Target, a DUF4352 domain-containing protein from Flavobacteriales: MKKLIICMSALALFACKDEKKETTVTTTQNVDTTNLKEQTPVEKATPIAESPTALSTKTVNNDVVTVTKAKVIGKVLYVELIVKNTEDSSLYVMNIQEINYIDDVEAKKHEILKDDEGQYQASPLQSSRGSKLQMSTSESQPEVLISLRFPAPPETSKTITLNMPDFGSFDAINITR

Starting design, a 70-residue minibinder: DILELLAAEMREAQAMMAKTQATIERIENAPDAGSANGQRRIAKSQNIYRTLEEIYNEAKALYDYYKRQQ

Computed backbone of the complex, before any changes:
């Protein structure tokens, strides 16, 4: 009996994104909010010289992945990213246990928090209680917000390195308090 | 019920595979399908299709396992 693997995979199934483009759009609701406030160079209206909202940016499969928040509130580090579609569709699936950050003080690896029900505090999940992030982007769903919650770093930490399997590492991200 | 959740995942993966196949066909029928860019776009969508196959196969293996436990 492969009991551990079985339970994790079962929970992951609930996040089938394609059945509900609207469900992926639900994640977009968060992206739309972020998009309106901070994230969108799509406005091309204002030079970004005054806007430090892009803490780190990479291109992955022609999509633009931007870390837009790394903020400590209480004992929690809140990290947000936006994936912006540039062409066609993209699908990303990654194990949450492989998502971590390394703090700049203790060089300690920190993993995503779980809630009281044992569910990872991360979205979008492959299911509401899954072990994987799963998200897609497309022309009709051009932005996806990723939200991650970690334990806070040491109080003297000033930067983190975020590691995500499909995106690689985002080095020396400045955190705020 | 775990079997119902797994069956739903399998159906959703299949639906997404069908949409991905339609996307591949659209790119293959475009005027620039033979270009380097067209070929790159086709390969990207083929990778998505393979990822969906893996999702489907994992869900099916778990479904079969849990069904045998009943």
């Amino acid at each position: 009996m492969k009991k551990l693997i079985i339970c994790m995979s079962a929970l992951a199934l609930f996040a089938c994104k394609d059945e509900k483009k609207e469900t992926t759009v639900t994640t977009t609701q968060n992206v739309d909010t972020t998009n309106l406030k901070e994230q969108t160079p799509v406005e091309k209206a204002t030079p970004i010289a005054e806007s430090p909202t892009a803490l780190s940016t990479k291109t992955v499969n022609n999509d633009v992945v931007t870390v837009t928040k790394a903020k400590v509130i209480g004992k929690v580090l809140y990290v947000e990213l936006i994936v912006k579609n540039t062409e066609d569709s993209s699908l990303y699936v990654m194990n949450i246990q492989e998502i971590n950050y390394i703090d700049d003080v203790e060089a300690k690896k920190h993993e995503i928090l779980k809630d009281d029900e044992g569910q990872y505090q991360a979205s979008p999940l492959q299911s509401s209680r899954g072990s994987k992030l799963q998200m897609s982007t497309s022309e009709s769903q051009p932005e996806v917000l990723i939200s991650l919650r970690f334990p806070a770093p040491p109080e003297t930490s000033k930067t983190i390195t975020l590691n995500m399997p499909d995106f690689g590492s985002f080095d020396a991200i400045n955190i705020t308090r | 019920d775990i079997l119902e959740l797994l069956a739903a995942e399998m159906r959703e993966a299949q639906a997404m595979m069908a949409k991905t196949q339609a996307t591949i066909e659209r790119i293959e029928n475009a005027p620039d399908a033979g270009s380097a860019n067209g070929q790159r776009r086709i390969a990207k969508s083929q990778n998505i299709y393979r990822t969906l196959e893996e999702i489907y196969n994992e869900a099916k293996a778990l479904y079969d396992y849990y069904k045998r436990q009943q």

The site combines strand residues of the target (S90, L91, V93, Q134, S136, T137) with polar loops around N61 and N62, E87 to S89, Q126 to R129, and S138 to S140. The binder starts out engaging it mainly through helix 2, with R40 and R41 pairing with the target's E87 and D88, and I48, T51 and L52 resting against its L91. All structures and outcomes here are predicted rather than measured, so real binding may differ.

The first mutant changes E to L at position 9 and I to T at position 27, and the modelled interface deteriorates sharply. In the starting design these helix 1 residues only graze the target's Q126 and D88, respectively. The mutant cannot be placed reliably on the target, so there are no new contacts to explain the loss.

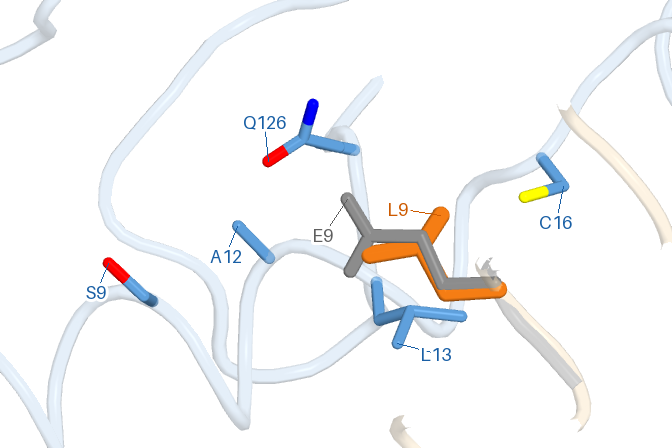
E to L at position 9 near the target's C16 and Q126, with the old side chain gray, the new one orange and target residues blue. These views use one predicted model apiece and draw its polar contacts as dashes; the description keeps to bonds found in a majority of the models.

With L to M at position 6, the modelled interface is essentially unchanged. Leucine has no consistent contact from this spot on helix 1, and methionine just brushes the target's S128 as the binder shifts. The starting design remains the parent sequence.

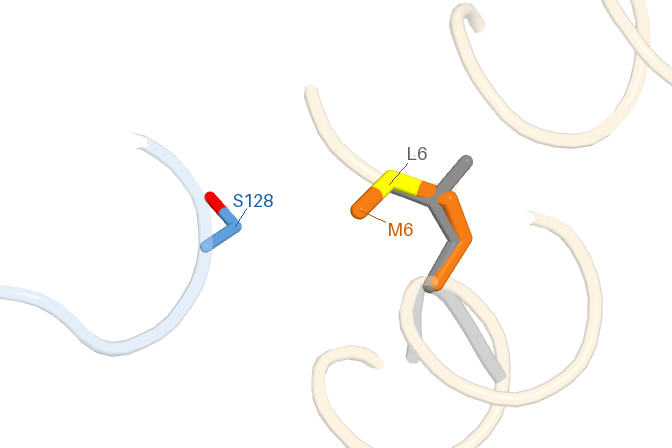
L to M at position 6, with the target's S128.

Changing E to V at position 12 and E to Q at position 58 makes the modelled interface deteriorate badly. The binder's E12 lies against the target's C16, and E58 on helix 2 forms a salt bridge with the target's K132. No dependable binding mode remains. Neutral glutamine cannot keep that salt bridge and valine is a poor helix former, so either could contribute.

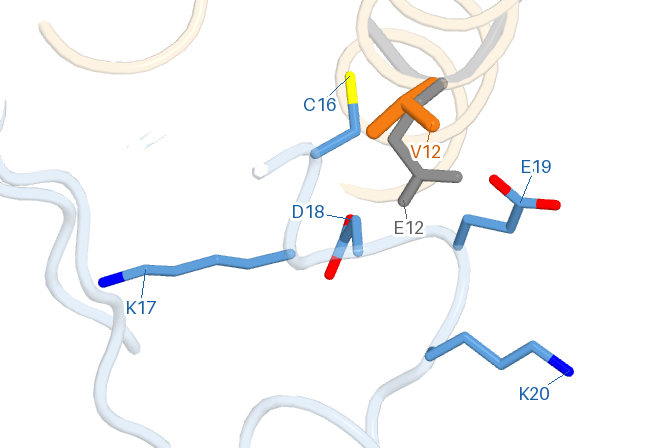
E to V at position 12, beside the target's C16 to K20.

The modelled interface improves with L to T at position 6, and this mutant becomes the parent sequence. Where leucine had no stable contact, threonine lightly meets the target's S128, and the binder repositions. A small polar residue may suit this serine-rich loop, but methionine makes a similar contact to no benefit, so the contacts alone do not explain the gain.

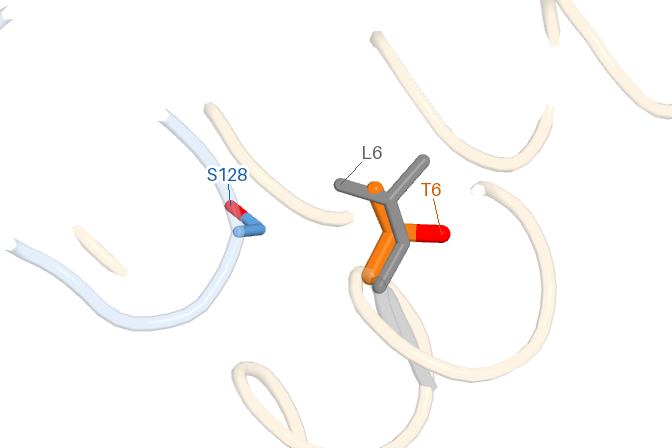
L to T at position 6, next to the target's S128.

Next come L to E at position 5 and R to Q at position 41, and the modelled interface deteriorates severely. The binder's L5 skims the target's S127 and S128, while R41 lies along its E87 and forms a salt bridge with D88. The mutant's placement is uncertain. Removing a positive charge from this acidic loop is a plausible cause, though it is not tested alone.

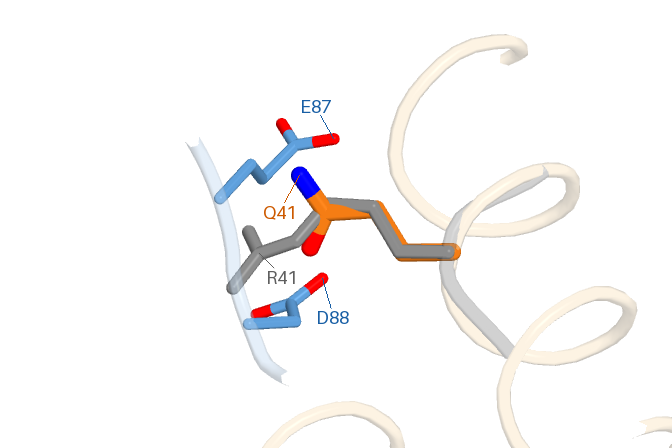
R to Q at position 41, with the target's E87 and D88.

I to M at position 48 causes the modelled interface to deteriorate. Isoleucine on helix 2 sits against the target's S90 and L91, and the longer methionine also reaches S89. The binder's K44 gains a salt bridge to the target's D63 but loses its hydrogen bond to the S89 backbone, while helix 1 loses contacts with the target's Q126 and S127. The extra reach seems to come at the expense of the fit elsewhere.

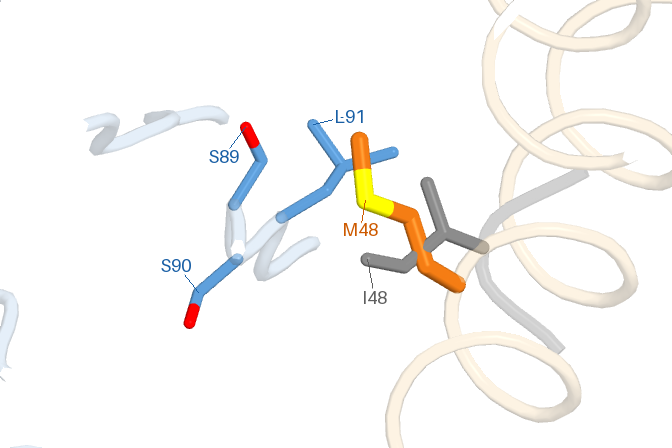
I to M at position 48, against the target's S89, S90 and L91.

With E to A at position 9 and R to P at position 40, the modelled interface deteriorates greatly. In the parent sequence, E9 hydrogen-bonds to the target's Q126 and S128, and R40 forms a salt bridge with its E87. Neither replacement can make those bonds, and proline tends to break helices, which may be why no convincing complex emerges.

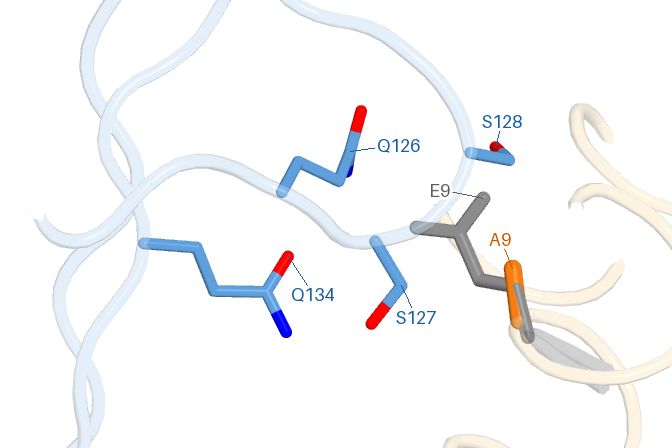
E to A at position 9, with the target's Q126, S127, S128 and Q134.

The modelled interface deteriorates on changing E to D at position 58. Glutamate forms a salt bridge with the target's K132, whereas aspartate only grazes its R129. The charge is the same, so the side chain is probably just too short in this pose.

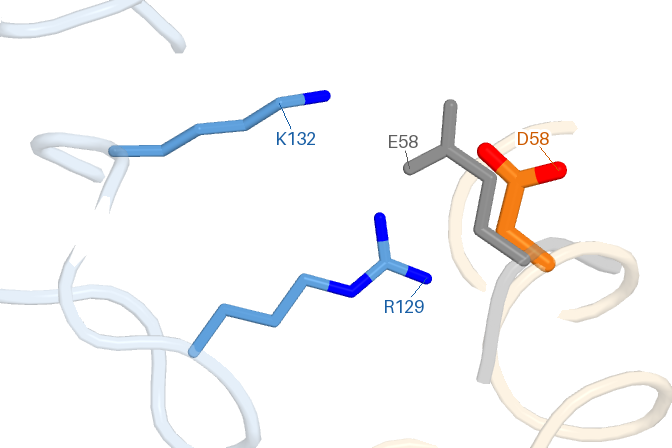
E to D at position 58, near the target's R129 and K132.

E to K at position 12 brings a steep deterioration of the modelled interface. The glutamate hydrogen-bonds to the target's S127, and with lysine the binder has no reliable placement. A positive charge may be unwelcome next to the loop that carries the target's R129.

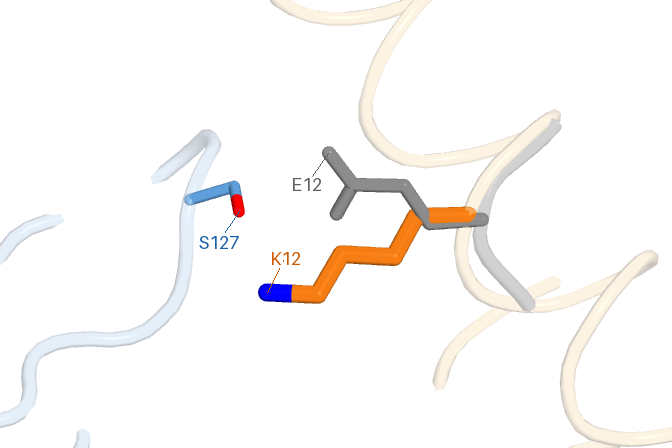
E to K at position 12, beside the target's S127.

When R to Y at position 41 is combined with I to Y at position 55, the modelled interface deteriorates drastically. The binder's R41 supplies the salt bridge to the target's D88, and I55 lightly contacts its L91, V93, Q126 and Q134. The mutant yields no trustworthy complex. Lost charge at one position and added bulk at the other are both possible reasons.

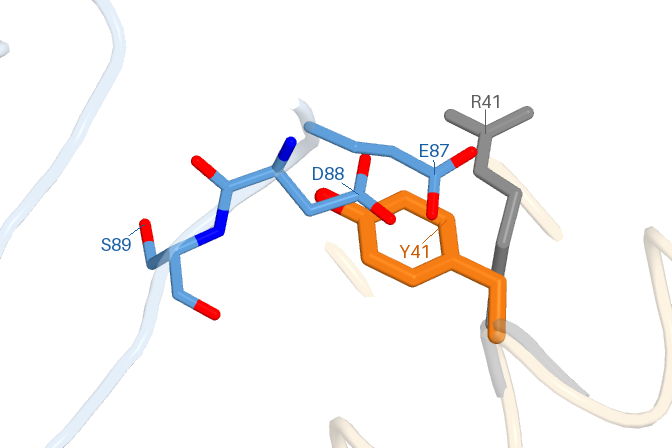
R to Y at position 41, with the target's E87, D88 and S89.

With M to F at position 16 and K to E at position 19, the modelled interface improves, and both changes enter the parent sequence. Methionine only brushes the target's L91 and S136, while phenylalanine settles against S136. Lysine has no consistent partner, while glutamate hydrogen-bonds to the target's S138 and S140, a natural match of carboxylate and hydroxyl groups. Either change may be responsible. As the binder shifts, its T23 meets the target's D88, but K44 loses some hydrogen bonding and E58 parts from the target's K132, so that salt bridge appears dispensable in the new pose.

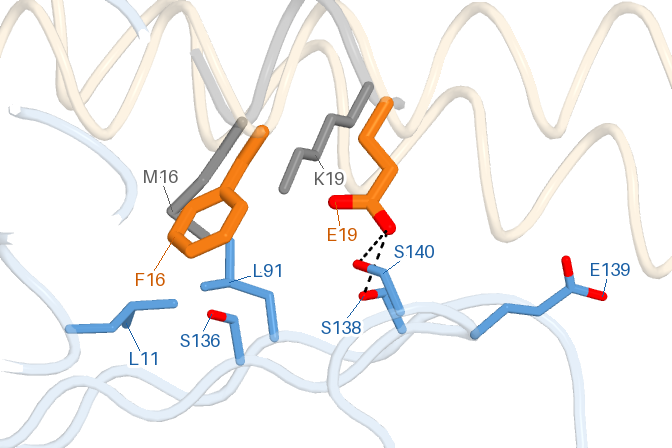
M to F at position 16 and K to E at position 19, with the target's L91, S136, S138 and S140.

E to F at position 12 together with L to I at position 52 improves the modelled interface, and the pair is carried forward. Glutamate contacts the target's C7 and hydrogen-bonds to its S127, whereas phenylalanine only skims Q134 and S136. Isoleucine keeps leucine's contact with the target's L91. The binder moves again, bringing F16 against the target's L91 and T6 against its S128, and restoring the hydrogen bond from K44 to the E87 backbone. The binder's E9 loses its bonds to the target's S128, and R41 a salt bridge to E87. The gain may reflect better overall seating, and neither change can be credited alone.

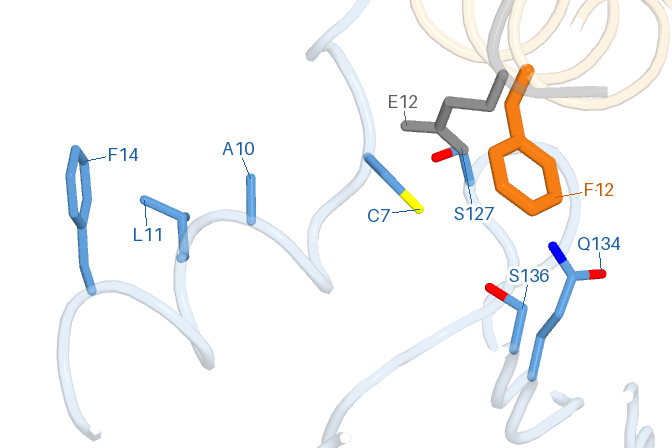
E to F at position 12, with the target's C7, S127, Q134 and S136.

Changing I to F at position 55 leads the modelled interface to deteriorate. The ring presses on the target's Q126, which isoleucine only grazes. The binder shifts, its E9 loses contact with Q126 and the target's S127 backbone, and T6 leaves the target's S128. The larger residue seems to displace helix 1 from this loop.

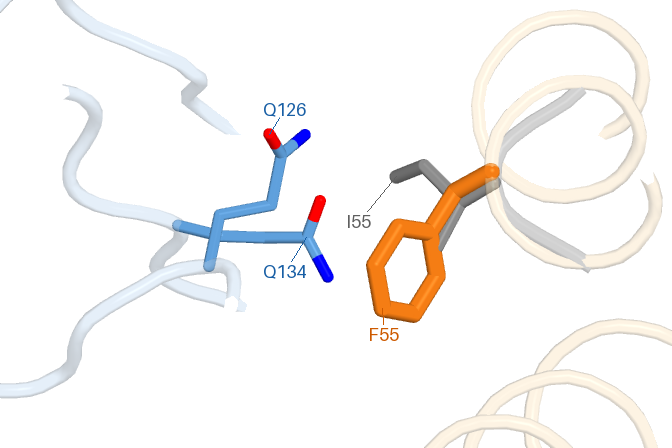
I to F at position 55, near the target's Q126 and Q134.

The modelled interface deteriorates heavily with R to K at position 40 and I to Y at position 48. The binder's R40 hydrogen-bonds to the target's N62 and pairs with its E87, while I48 fits against its S89 and S90. No credible placement is found for the mutant. Lysine keeps the charge but lacks arginine's broad hydrogen-bonding group, and tyrosine may be too large.

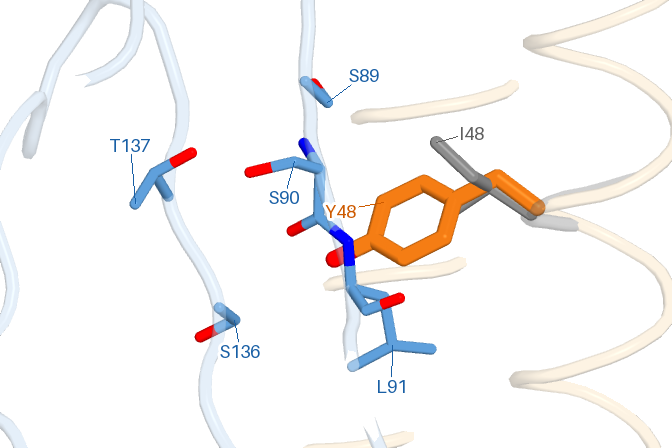
I to Y at position 48, with the target's S89 to L91, S136 and T137.

After E to W at position 9 and F to E at position 16, the modelled interface deteriorates dramatically. The binder's E9 lies along the target's Q126 to S128 and hydrogen-bonds to Q134 and the S127 backbone, while F16 covers the target's L91 and S136. The mutant has no well-defined position. It puts a large ring on a polar loop and a charge beside a leucine, both likely mismatches.

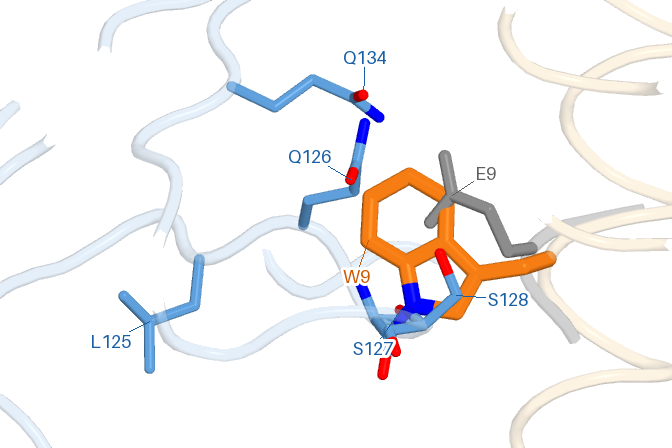
E to W at position 9, with the target's L125 to S128 and Q134.

I to V at position 48 plus I to R at position 55 produces a large deterioration of the modelled interface. Valine keeps contact with the target's S89 but loses S90. Arginine goes beyond isoleucine's light touch to lie against the target's Q126 and hydrogen-bond to its backbone. The binder's R41 and K44 gain polar contacts in the shifted pose, but T6 and E9 lose the same ones as with phenylalanine at 55, again suggesting crowding at that loop.

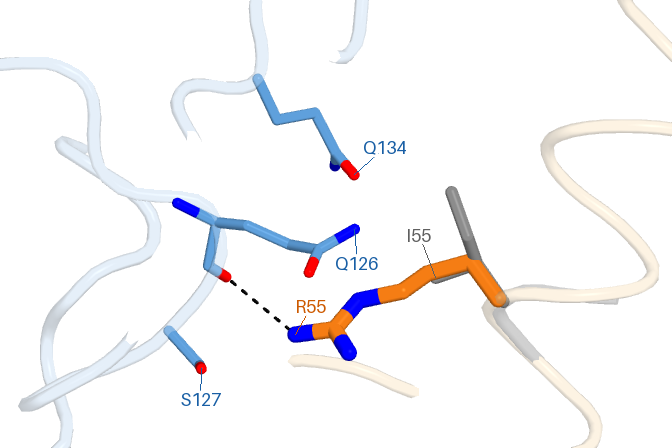
I to R at position 55, with the target's Q126, S127 and Q134.

With F to M at position 16 and E to D at position 19, the modelled interface deteriorates strongly. Methionine retains the contacts with the target's L91 and S136, but aspartate loses the hydrogen bonds to its S138 and S140 and only grazes S89 as the binder moves. The shorter acid is the likelier cause, although losing the ring may also matter.

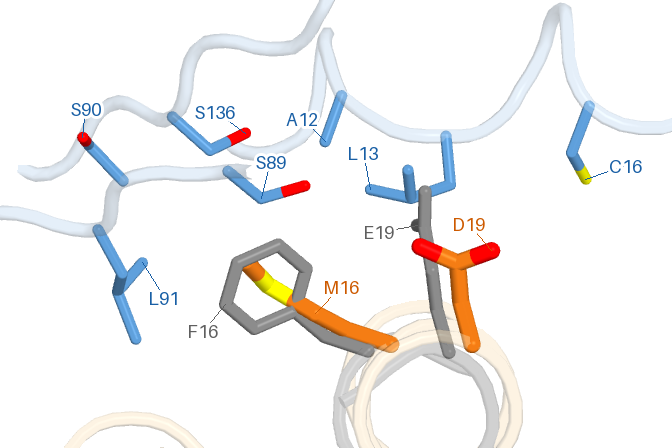
F to M at position 16 and E to D at position 19, with the target's S89, S90, L91 and S136.

The best design carries T6, F12, F16, E19 and I52, and its confidently modelled interface is greatly improved over the start: DILELTAAEMRFAQAFMAETQATIERIENAPDAGSANGQRRIAKSQNIYRTIEEIYNEAKALYDYYKRQQ

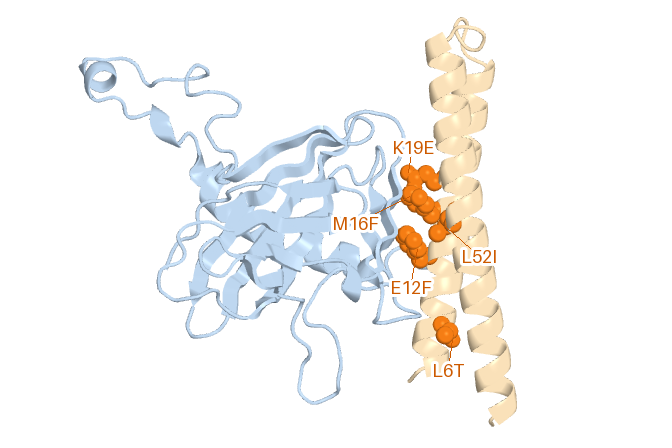
The final complex, with the target pale blue, the binder pale orange and side chains that differ from the start as orange spheres.

The predictions favor a binder with a hydrophobic center and polar contacts around it. The center is F16, T51 and I52 against the target's L91, with isoleucine at 48 beside its S89 and S90. On helix 2, they favor arginines at 40 and 41 for the target's acidic E87 and D88, and lysine at 44 for the nearby backbone. On helix 1, they favor threonine at 6 and glutamate at 9 for the target's Q126 to S128 loop, and a full-length glutamate at 19 for its S138 and S140. The binder's T23 adds contact with the target's D88, and R26 pairs with its E139.

They disfavor lysine at 12, methionine at 48 and bulky residues at 55, where a new local contact comes with losses on helix 1. Replacing E9, R40 or R41 or shortening E19 also looks costly, though that evidence comes only from paired changes.